# Side-chain replacements in a minibinder against cyanobacterial Ribonuclease 3

The target is Ribonuclease 3 from Cyanobacteriota: MPAVPSHSLQRCLQKLGLPADLTVNWERLDLALTHESAHATENYEQLELLGDAVLRLAATECLQECFPGASVGELSALRSQLISDRTLAQLATRLGLDAYLMTDPSLKSRGVPTQRLADALEAVVAVVYLETHDLRRIRPWLDPHFQRLAQQLKTDPSRQNYKDLLQQITQKRHRALPQYRITEPGRDGDPQRYRAEVWFQERCLGTGHGPTKKQAEQAAAALGYEALTAAEPQDPAPSKSRSAKGSRHAKG

The starting design is a 90-residue minibinder: SGPLSFTVEYDGEEITITEEDVMAQYGSAEPDPEEESSLEELLAYIEELKSQVAEAEAAGDKEAARLLYHDLRVAIPFYFKRKARRRREQ

In silico complex, binder last:
């Protein structure tokens, strides 16, 4: 039998919702839970990088199963929110991960920063992934959280930050930023007081309205994001219902 | 009452972990409600862990020393958070 690990590391996995008898490389888990300023190492950064990739894959598979009719743009938007630093930090906090972090005691800052919690959770994901080199322990652990959060995002679109999503895609694809043009057609108190247009490369990608400039911009950004990420319409042709799955996979 | 700080030695380094720093750094996370240990039992556990870290280091068992050190570093903030909760309930 493997050596008995520290009690704190086993309890950490239990609090995260992993099986009580799960065995991992305990030295890697210790590394994943160590604050960068105390023990910054290349190995920690490699765990974080791997965990980010694993989360992207796991979230993608989960979302495709939960929302088989959704467009690529919709899935990409949901995935971006599910694995954002904010979302990962909120999940880490809900699961009590912060209690198991080894931080530099000389730091006088209040609370554990959002980035540190997100990074730690990513590193833990990598530790779990490395035991099997597949998603068999990742998906059962994270799917309930992804499914809950994705449903919340679909039923309350104001929780999605489309301005950030649009900025990310325009920066990645074109190294450029969208621009917003605001007018005020309504009066104070009007739910459509402000009208925003989002422009990119001299084209208006969308318009939106809201009681504040920020809300109008978010509404415009949602339409702009759909315009830039639109997949071709779902093809009802028989090839979608046959073994053509392989050819669609090859596009990924 | 009880200690306001712990001095911990590991890997040739000595650090001091204070109640003030813990309460500022770790936020308001609640102690594990399934933990039934008294404050006196937690303190004894922390002192035992300090001894075990030193013993593992003296034996050259770096892996055991590191894992025991992690237990120690988790136990100290847990003690201070539980002590603070006890004070609020009184």
């Amino acid at each position: 039998m493997p050596a008995v690990p520290s009690h704190s590391l086993q309890r950490c996995l239990q609090k995260l919702g992993l099986p009580a008898d799960l065995t991992v490389n305990w030295e890697r888990l210790d590394l994943a839970l160590t604050h960068e300023s105390a023990h910054a190492t290349e190995n920690y950064e490699q765990l974080e990088l791997l965990g980010d990739a694993v989360l992207r894959l796991a979230a993608t598979e989960c979302l495709q199963e939960c929302f088989p009719g959704a467009s690529v743009g919709e899935l990409s938007a949901l995935r971006s929110q599910l694995i954002s630093d904010r979302t990962l930090a909120q999940l880490a906090t809900r699961l009590g991960l912060d209690a198991y972090l080894m931080t530099d005691p000389s730091l006088k800052s209040r609370g554990v920063p959002t980035q540190r919690l997100a990074d730690a959770l990513e590193a833990v994901v990598a530790v779990v992934y490395l035991e099997t080199h597949d998603l068999r322990r990742i998906r059962p652990w994270l799917d309930p959280h992804f499914q809950r959060l994705a449903q919340q995002l679909k039923t309350d679109p104001s929780r999605q930050n489309y301005k950030d999503l649009l900025q990310q895609i325009t920066q990645k694809r074109h190294r450029a930023l969208p621009q917003y043009r605001i007018t005020e057609p309504g009066r104070d108190g009007d739910p459509q007081r402000y009208r925003a247009e989002v422009w990119f490369q001299e084209r208006c990608l969308g318009t939106g309205h809201g009681p504040t400039k920020k809300q109008a911009e978010q509404a415009a950004a949602a339409l702009g994001y759909e315009a830039l990420t639109a997949a071709e319409p779902q093809d009802p042709a028989p090839s979608k219902s046959r073994s053509a799955k392989g050819s669609r996979h090859a596009k990924g | 009452s009880g200690p306001l700080s712990f001095t911990v030695e590991y890997d040739g380094e000595e650090i001091t972990i204070t109640e003030e720093d813990v309460m500022a750094q770790y936020g308001s996370a609640e102690p594990d409600p399934e933990e039934e240990s008294s404050l006196e039992e937690l303190l004894a556990y922390i002192e035992e862990l300090k001894s075990q870290v030193a013993e593992a280091e003296a034996a050259g068992d770096k892996e055991a020393a590191r894992l025991l050190y992690h237990d120690l570093r988790v136990a100290i903030p847990f003690y201070f958070k539980r002590k603070a909760r006890r004070r609020r309930e009184q």

The binder's third helix lies across a site that includes target S6, S8, D30, T34, Y100 and M102, a mixture of hydroxyl groups, negative charge and hydrophobic surface. Its first helix and second strand meet the target loop around P105, K108 and G111, while an acidic binder loop faces target R11 and K15.

All structures and outcomes here come from computational prediction, with nothing measured in an experiment. Each trial modifies the reference, the best design so far, and is compared with it.

## Trial 1: R66A

R66A is predicted to be severely damaging. In the starting design, binder R66 extends from helix 3 to form a salt bridge with target D30 and a hydrogen bond with T34, while resting against M102. Alanine has neither the charge nor the reach for these interactions, which may explain why the variant cannot be placed reliably on the target.

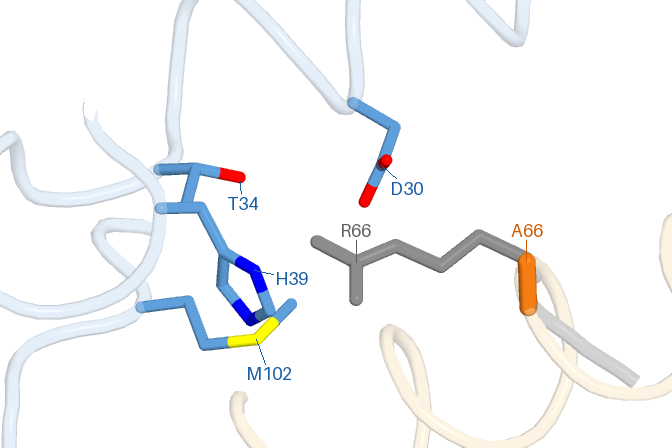
R66A overlaid on the reference pose near target D30, T34 and M102, with the old side chain gray, the new one orange and target residues blue. In every panel, a dashed line is a polar contact in that particular model; the text counts only contacts that most of the models share.

## Trial 2: R66E

With R66E, the design is expected to be a much weaker binder, and again no dependable pose emerges. Glutamate retains some length but would bring negative charge to target D30, where arginine supplies a complementary positive one. Together, the two replacements suggest that this salt bridge anchors the interface.

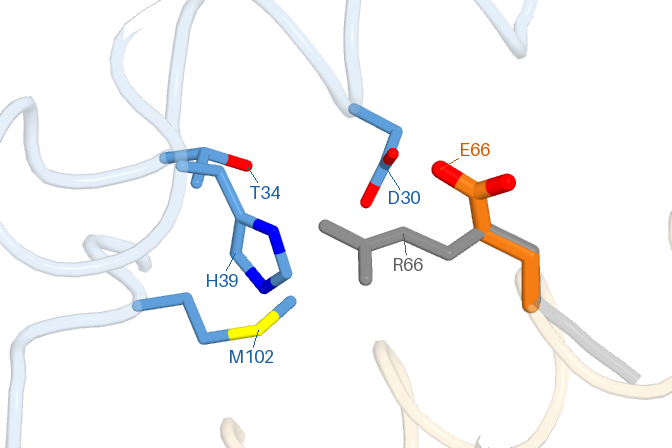
R66E overlaid on the reference pose beside target D30, T34, H39 and M102.

## Trial 3: Q25H

Q25H gives a far poorer predicted binder. Binder Q25, in helix 1, hydrogen-bonds to target T103, and its backbone bonds to that of target G111. Histidine only grazes this loop. The pose also shifts, and binder D32 and E35 lose their salt bridges to target R11. A rigid ring may fit less well than a flexible amide, with consequences well beyond its neighbors.

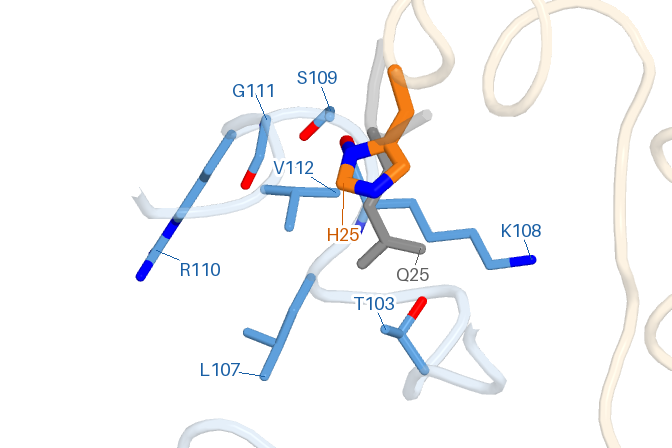
Q25H with target T103 and the loop from L107 to V112.

## Trial 4: A29F+P77R

A29F+P77R is predicted to be advantageous. Binder A29, in a loop, only brushes target D98, whereas phenylalanine packs against A99. Binder P77, in helix 3, has no lasting target contact, whereas arginine hydrogen-bonds to the backbone of target A99 and L101. Arginine suits exposed carbonyls because it offers several donors, and removing proline may also help the helix.

Elsewhere, binder Y26 and F78 gain packing against target D98 and Y100, respectively, while the bond from binder Q25 to target G111 and the bridge from binder D32 to target R11 disappear. Neither replacement is tested alone, so the credit belongs to the pair. Both are carried forward in the new reference.

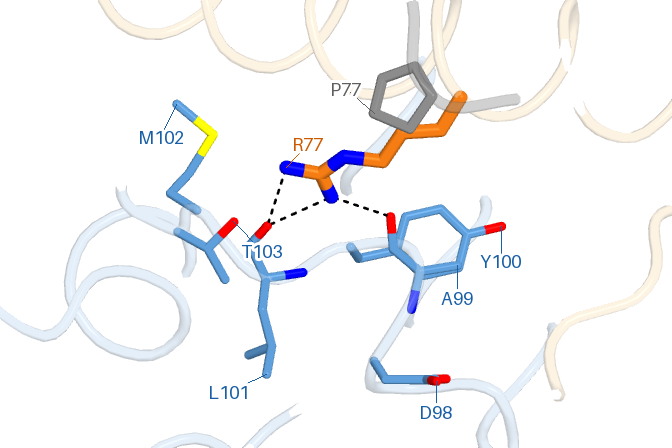
P77R beside target residues D98 to T103.

## Trial 5: R82Y

R82Y is predicted to be tolerated, with essentially no change in binding. Neither side chain at this helix 3 position maintains contact with the target, which probably explains the indifference. Binder H70 loses its hydrogen bond to target D30 at no evident cost. The reference keeps R82.

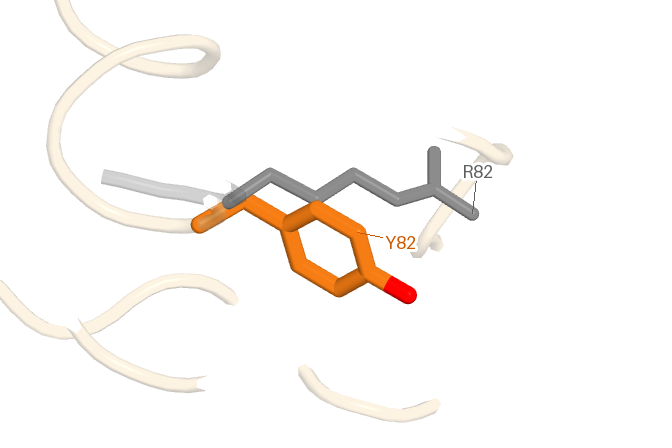
R82Y, with no target residue near enough to draw.

## Trial 6: D21E+R77Y

The D21E+R77Y variant is predicted to bind far worse and has no reliable pose. In the reference, binder D21 in helix 1 forms a salt bridge with target K108, and binder R77 bonds to the backbone of target A99 and L101. Glutamate preserves the charge but moves it outward, while tyrosine cannot reproduce arginine's array of donors. Either could be responsible.

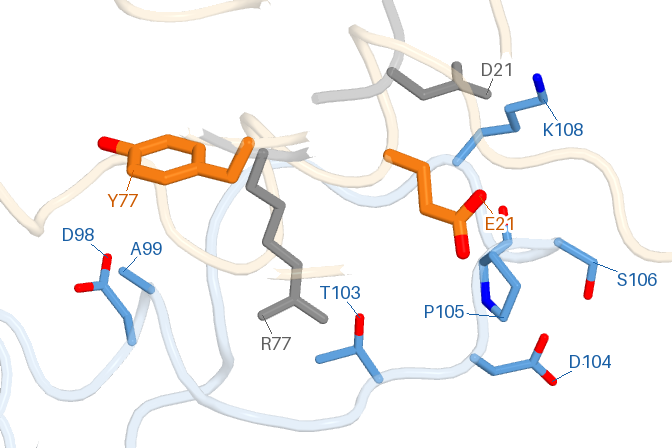
D21E+R77Y overlaid on the reference pose, with target residues including D98, A99 and K108.

## Trial 7: L68Y

Predicted binding is about the same with L68Y. Binder L68 lies in helix 3 without a consistent target partner, and tyrosine only just reaches target V4. There appears to be room for the ring but little for it to grip, and it is not retained.

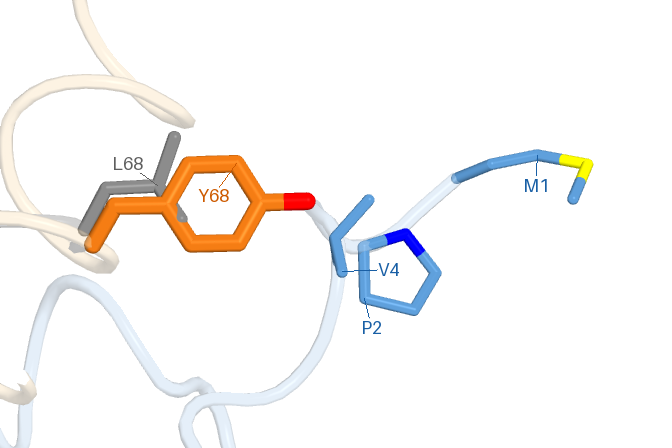
L68Y near target M1, P2 and V4.

## Trial 8: D71N+V74Q

D71N+V74Q is expected to be a far weaker binder. In helix 3, binder D71 hydrogen-bonds to target S6 and S8 and to the backbone of H7 and S8, while binder V74 sits against target S8 and Y100. A carboxylate is well suited to such a cluster of donors. Asparagine gives up the charge and one acceptor, and glutamine puts a longer, polar group into a packing position. The variant's placement is uncertain, and the two effects cannot be separated.

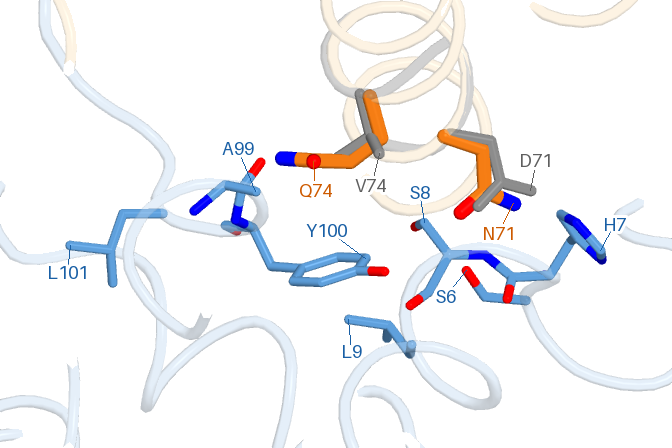
D71N+V74Q overlaid on the reference pose near target S6, H7, S8 and Y100.

## Trial 9: Q25M+R77S

Q25M+R77S is predicted to be highly damaging, leaving no trustworthy pose. Binder Q25 now makes only glancing contact with the target loop, and methionine removes its polar tip. Serine at binder position 77 is probably too short to reach the backbone of target A99 and L101. The shared loss of R77 here and in trial 6 hints at its importance, although each variant carries a second replacement.

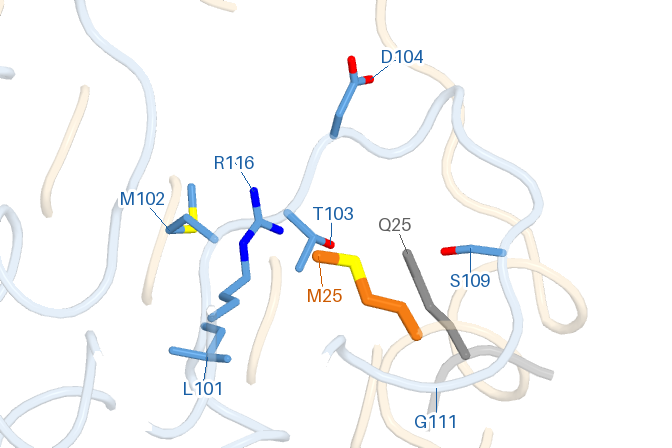
Q25M overlaid on the reference pose near target T103, S109 and G111.

## Trial 10: D21E+Q25Y

A much poorer predicted binder results from D21E+Q25Y. Lengthening binder D21 could disturb its pairing with target K108, and tyrosine could crowd the loop that binder Q25 skirts. That would agree with the result for histidine at position 25, but without a dependable pose or separate tests, the cause remains open.

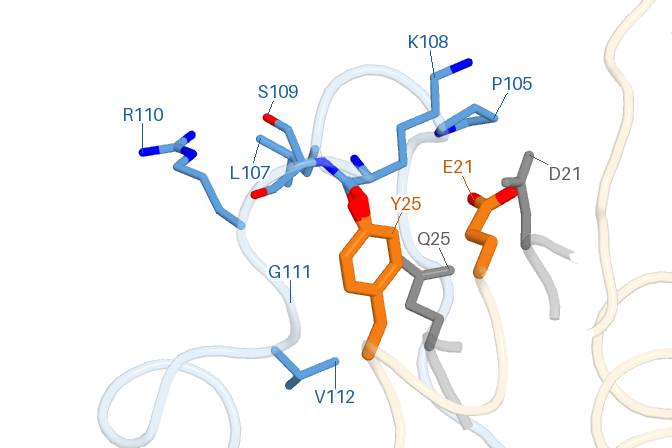
D21E+Q25Y with target P105 and residues L107 to V112.

## Trial 11: E35Y+A64Y

With E35Y+A64Y, the design is predicted to bind much worse. Binder E35, in the acidic loop, forms a salt bridge with target R11, while binder A64 in helix 3 has no persistent target contact. The pair removes a complementary charge and adds bulk at a small residue. Either might account for the lack of a well-defined complex.

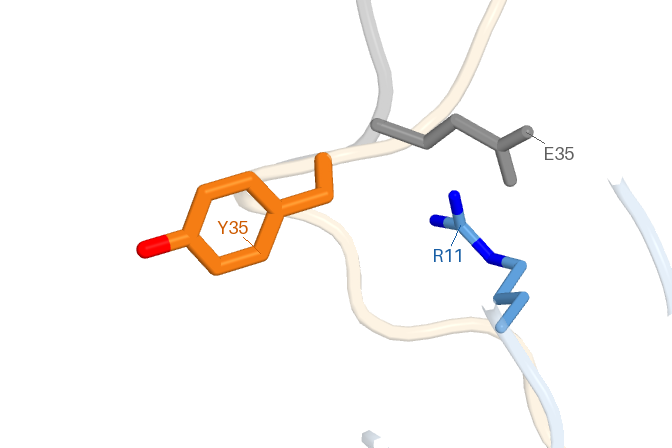
E35Y overlaid on the reference pose beside target R11.

## Trial 12: H70E

H70E is predicted to be strongly damaging. Binder H70, in helix 3, nestles among target L9, L33 and M102 and hydrogen-bonds to D30 and the backbone of Y100. The variant cannot be positioned with confidence. Glutamate would probably bury negative charge beside target D30 while offering no hydrogen-bond donor.

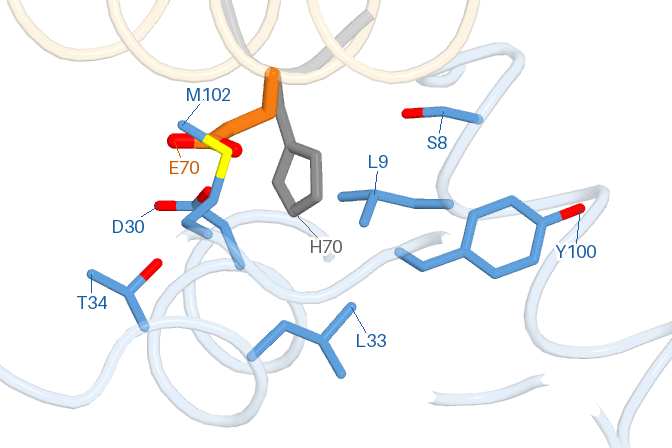
H70E overlaid on the reference pose among target L9, D30, L33, Y100 and M102.

## Trial 13: L68T+Y69L

L68T+Y69L is a far poorer predicted binder, with an uncertain pose. Of these helix 3 neighbors, only Y69 has a steady partner, target M102. Aromatic rings pack well against methionine, and leucine may cover it less effectively. However, the branched side chain of threonine is also less favorable in helices, so position 69 cannot take all the blame on this evidence.

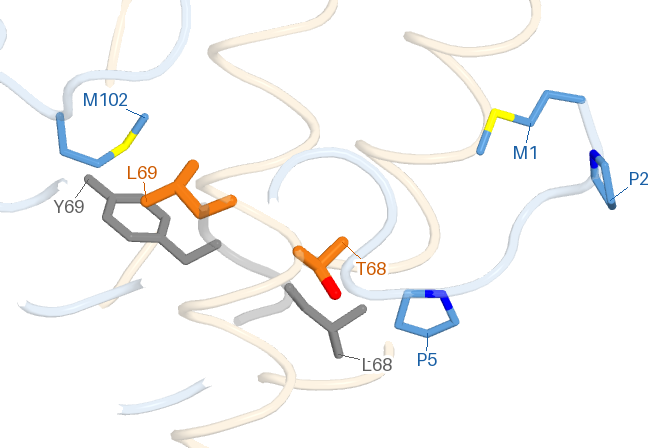
L68T+Y69L with target M1, P2, P5 and M102.

## Trial 14: H70R

The H70R variant is expected to be a stronger binder. Like histidine, arginine contacts target L9 and M102 and bonds to the backbone of Y100. It adds a salt bridge to target D30 and hydrogen bonds to T34 and the backbone of D30 and L33. A hydrocarbon stem ending in positively charged donors seems to match this pocket, consistent with the opposite outcome for glutamate.

Binder R66 and R73 also gain salt bridges to target E36, although binder L67 loses contact with target W26. H70R is carried forward in the new reference.

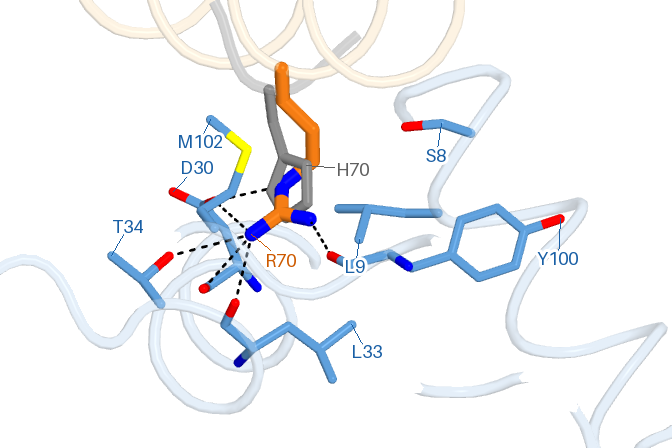
H70R among target L9, D30, L33, T34, Y100 and M102.

## Trial 15: L68S

L68S is predicted to be tolerated, without a gain. Neither leucine nor serine holds a target contact here. Since both serine and tyrosine are accepted, Y69L becomes the likelier cause in trial 13, though threonine is untested alone. The reference keeps L68.

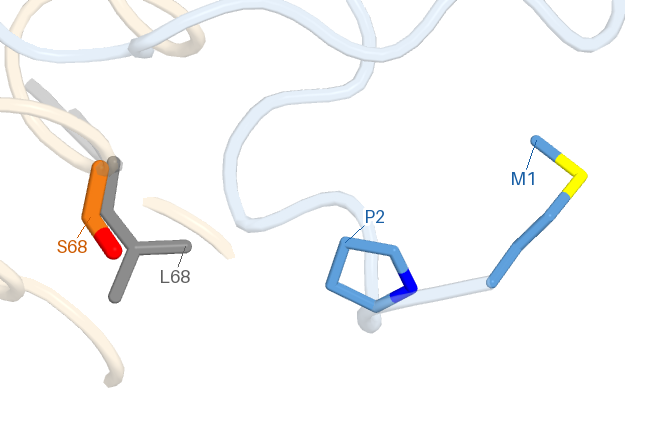
L68S near target M1 and P2.

## Trial 16: A24E

A24E leaves predicted binding essentially unchanged. The backbone of binder A24, in helix 1, hydrogen-bonds to that of target G111. Glutamate preserves this bond and adds packing against target R110, but forms no salt bridge with it. An extra contact need not bring a benefit, and A24 stays.

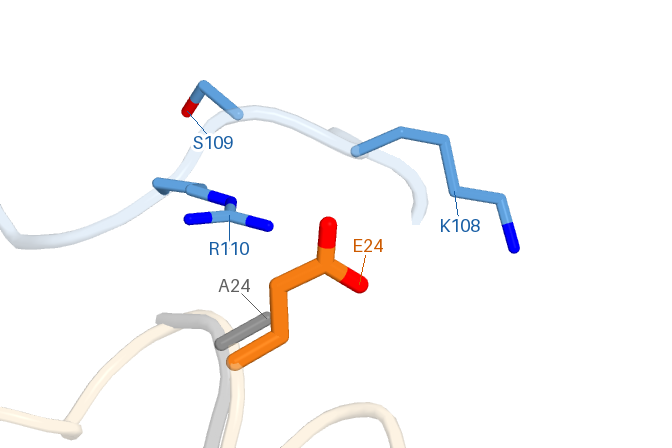
A24E beside target K108, S109 and R110.

## Trial 17: R73K

R73K is predicted to bind worse. Binder R73, in helix 3, forms a salt bridge with target E36, lies against M102 and bonds to the backbone of T103. Lysine merely skims M102. Binder I15, A24 and D32 also lose their respective interactions with target P105, G111 and K15, although binder F29 gains packing against target D98. Charge alone appears insufficient, suggesting that arginine's reach and flat, multi-donor head matter. R73 is retained.

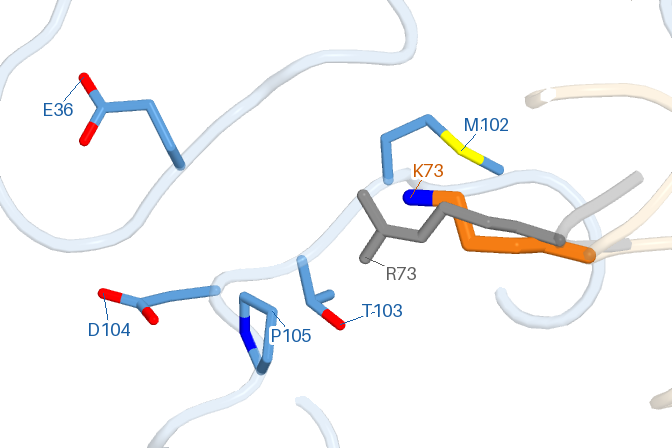
R73K with target E36 and residues M102 to P105.

## The final design

The best design carries A29F+H70R+P77R, has a confidently modelled interface and is predicted to bind far better than the start: SGPLSFTVEYDGEEITITEEDVMAQYGSFEPDPEEESSLEELLAYIEELKSQVAEAEAAGDKEAARLLYRDLRVAIRFYFKRKARRRREQ

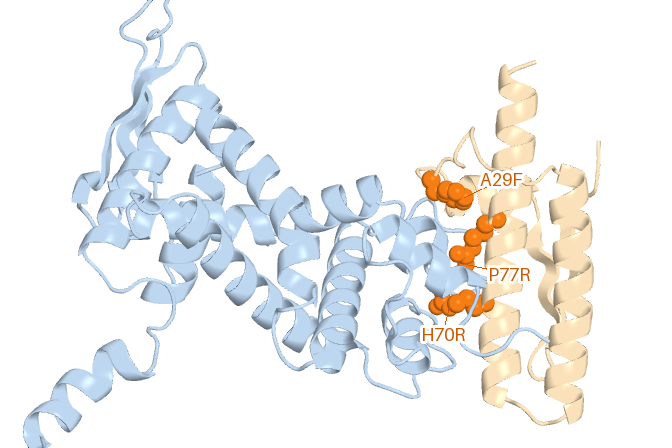
The final complex, with the target pale blue, the binder pale orange and the side chains of A29F+H70R+P77R as orange spheres.

## What this target wants from a binder

The predictions favor an arginine-rich face on helix 3. Binder R66, R70 and R73 engage the target patch formed by D30, T34 and E36, and single replacements support arginine at each position. Binder R77 and F29 are favored as a pair, supplying hydrogen bonds and packing around target A99.

Evidence from paired replacements is less direct, but favors keeping binder D71 as an acceptor for the target serines, aromatic Y69 against target M102, and compact, nonpolar V74 against target Y100. It also supports acidic binder D21 and E35 opposite target K108 and R11.

The predictions disfavor glutamate at binder positions 66 and 70, alanine at 66, lysine at 73 and histidine at 25, where every variant that replaces glutamine fares poorly. Binder positions 24, 68 and 82 accept the single replacements tried, but offer no predicted gain in binding.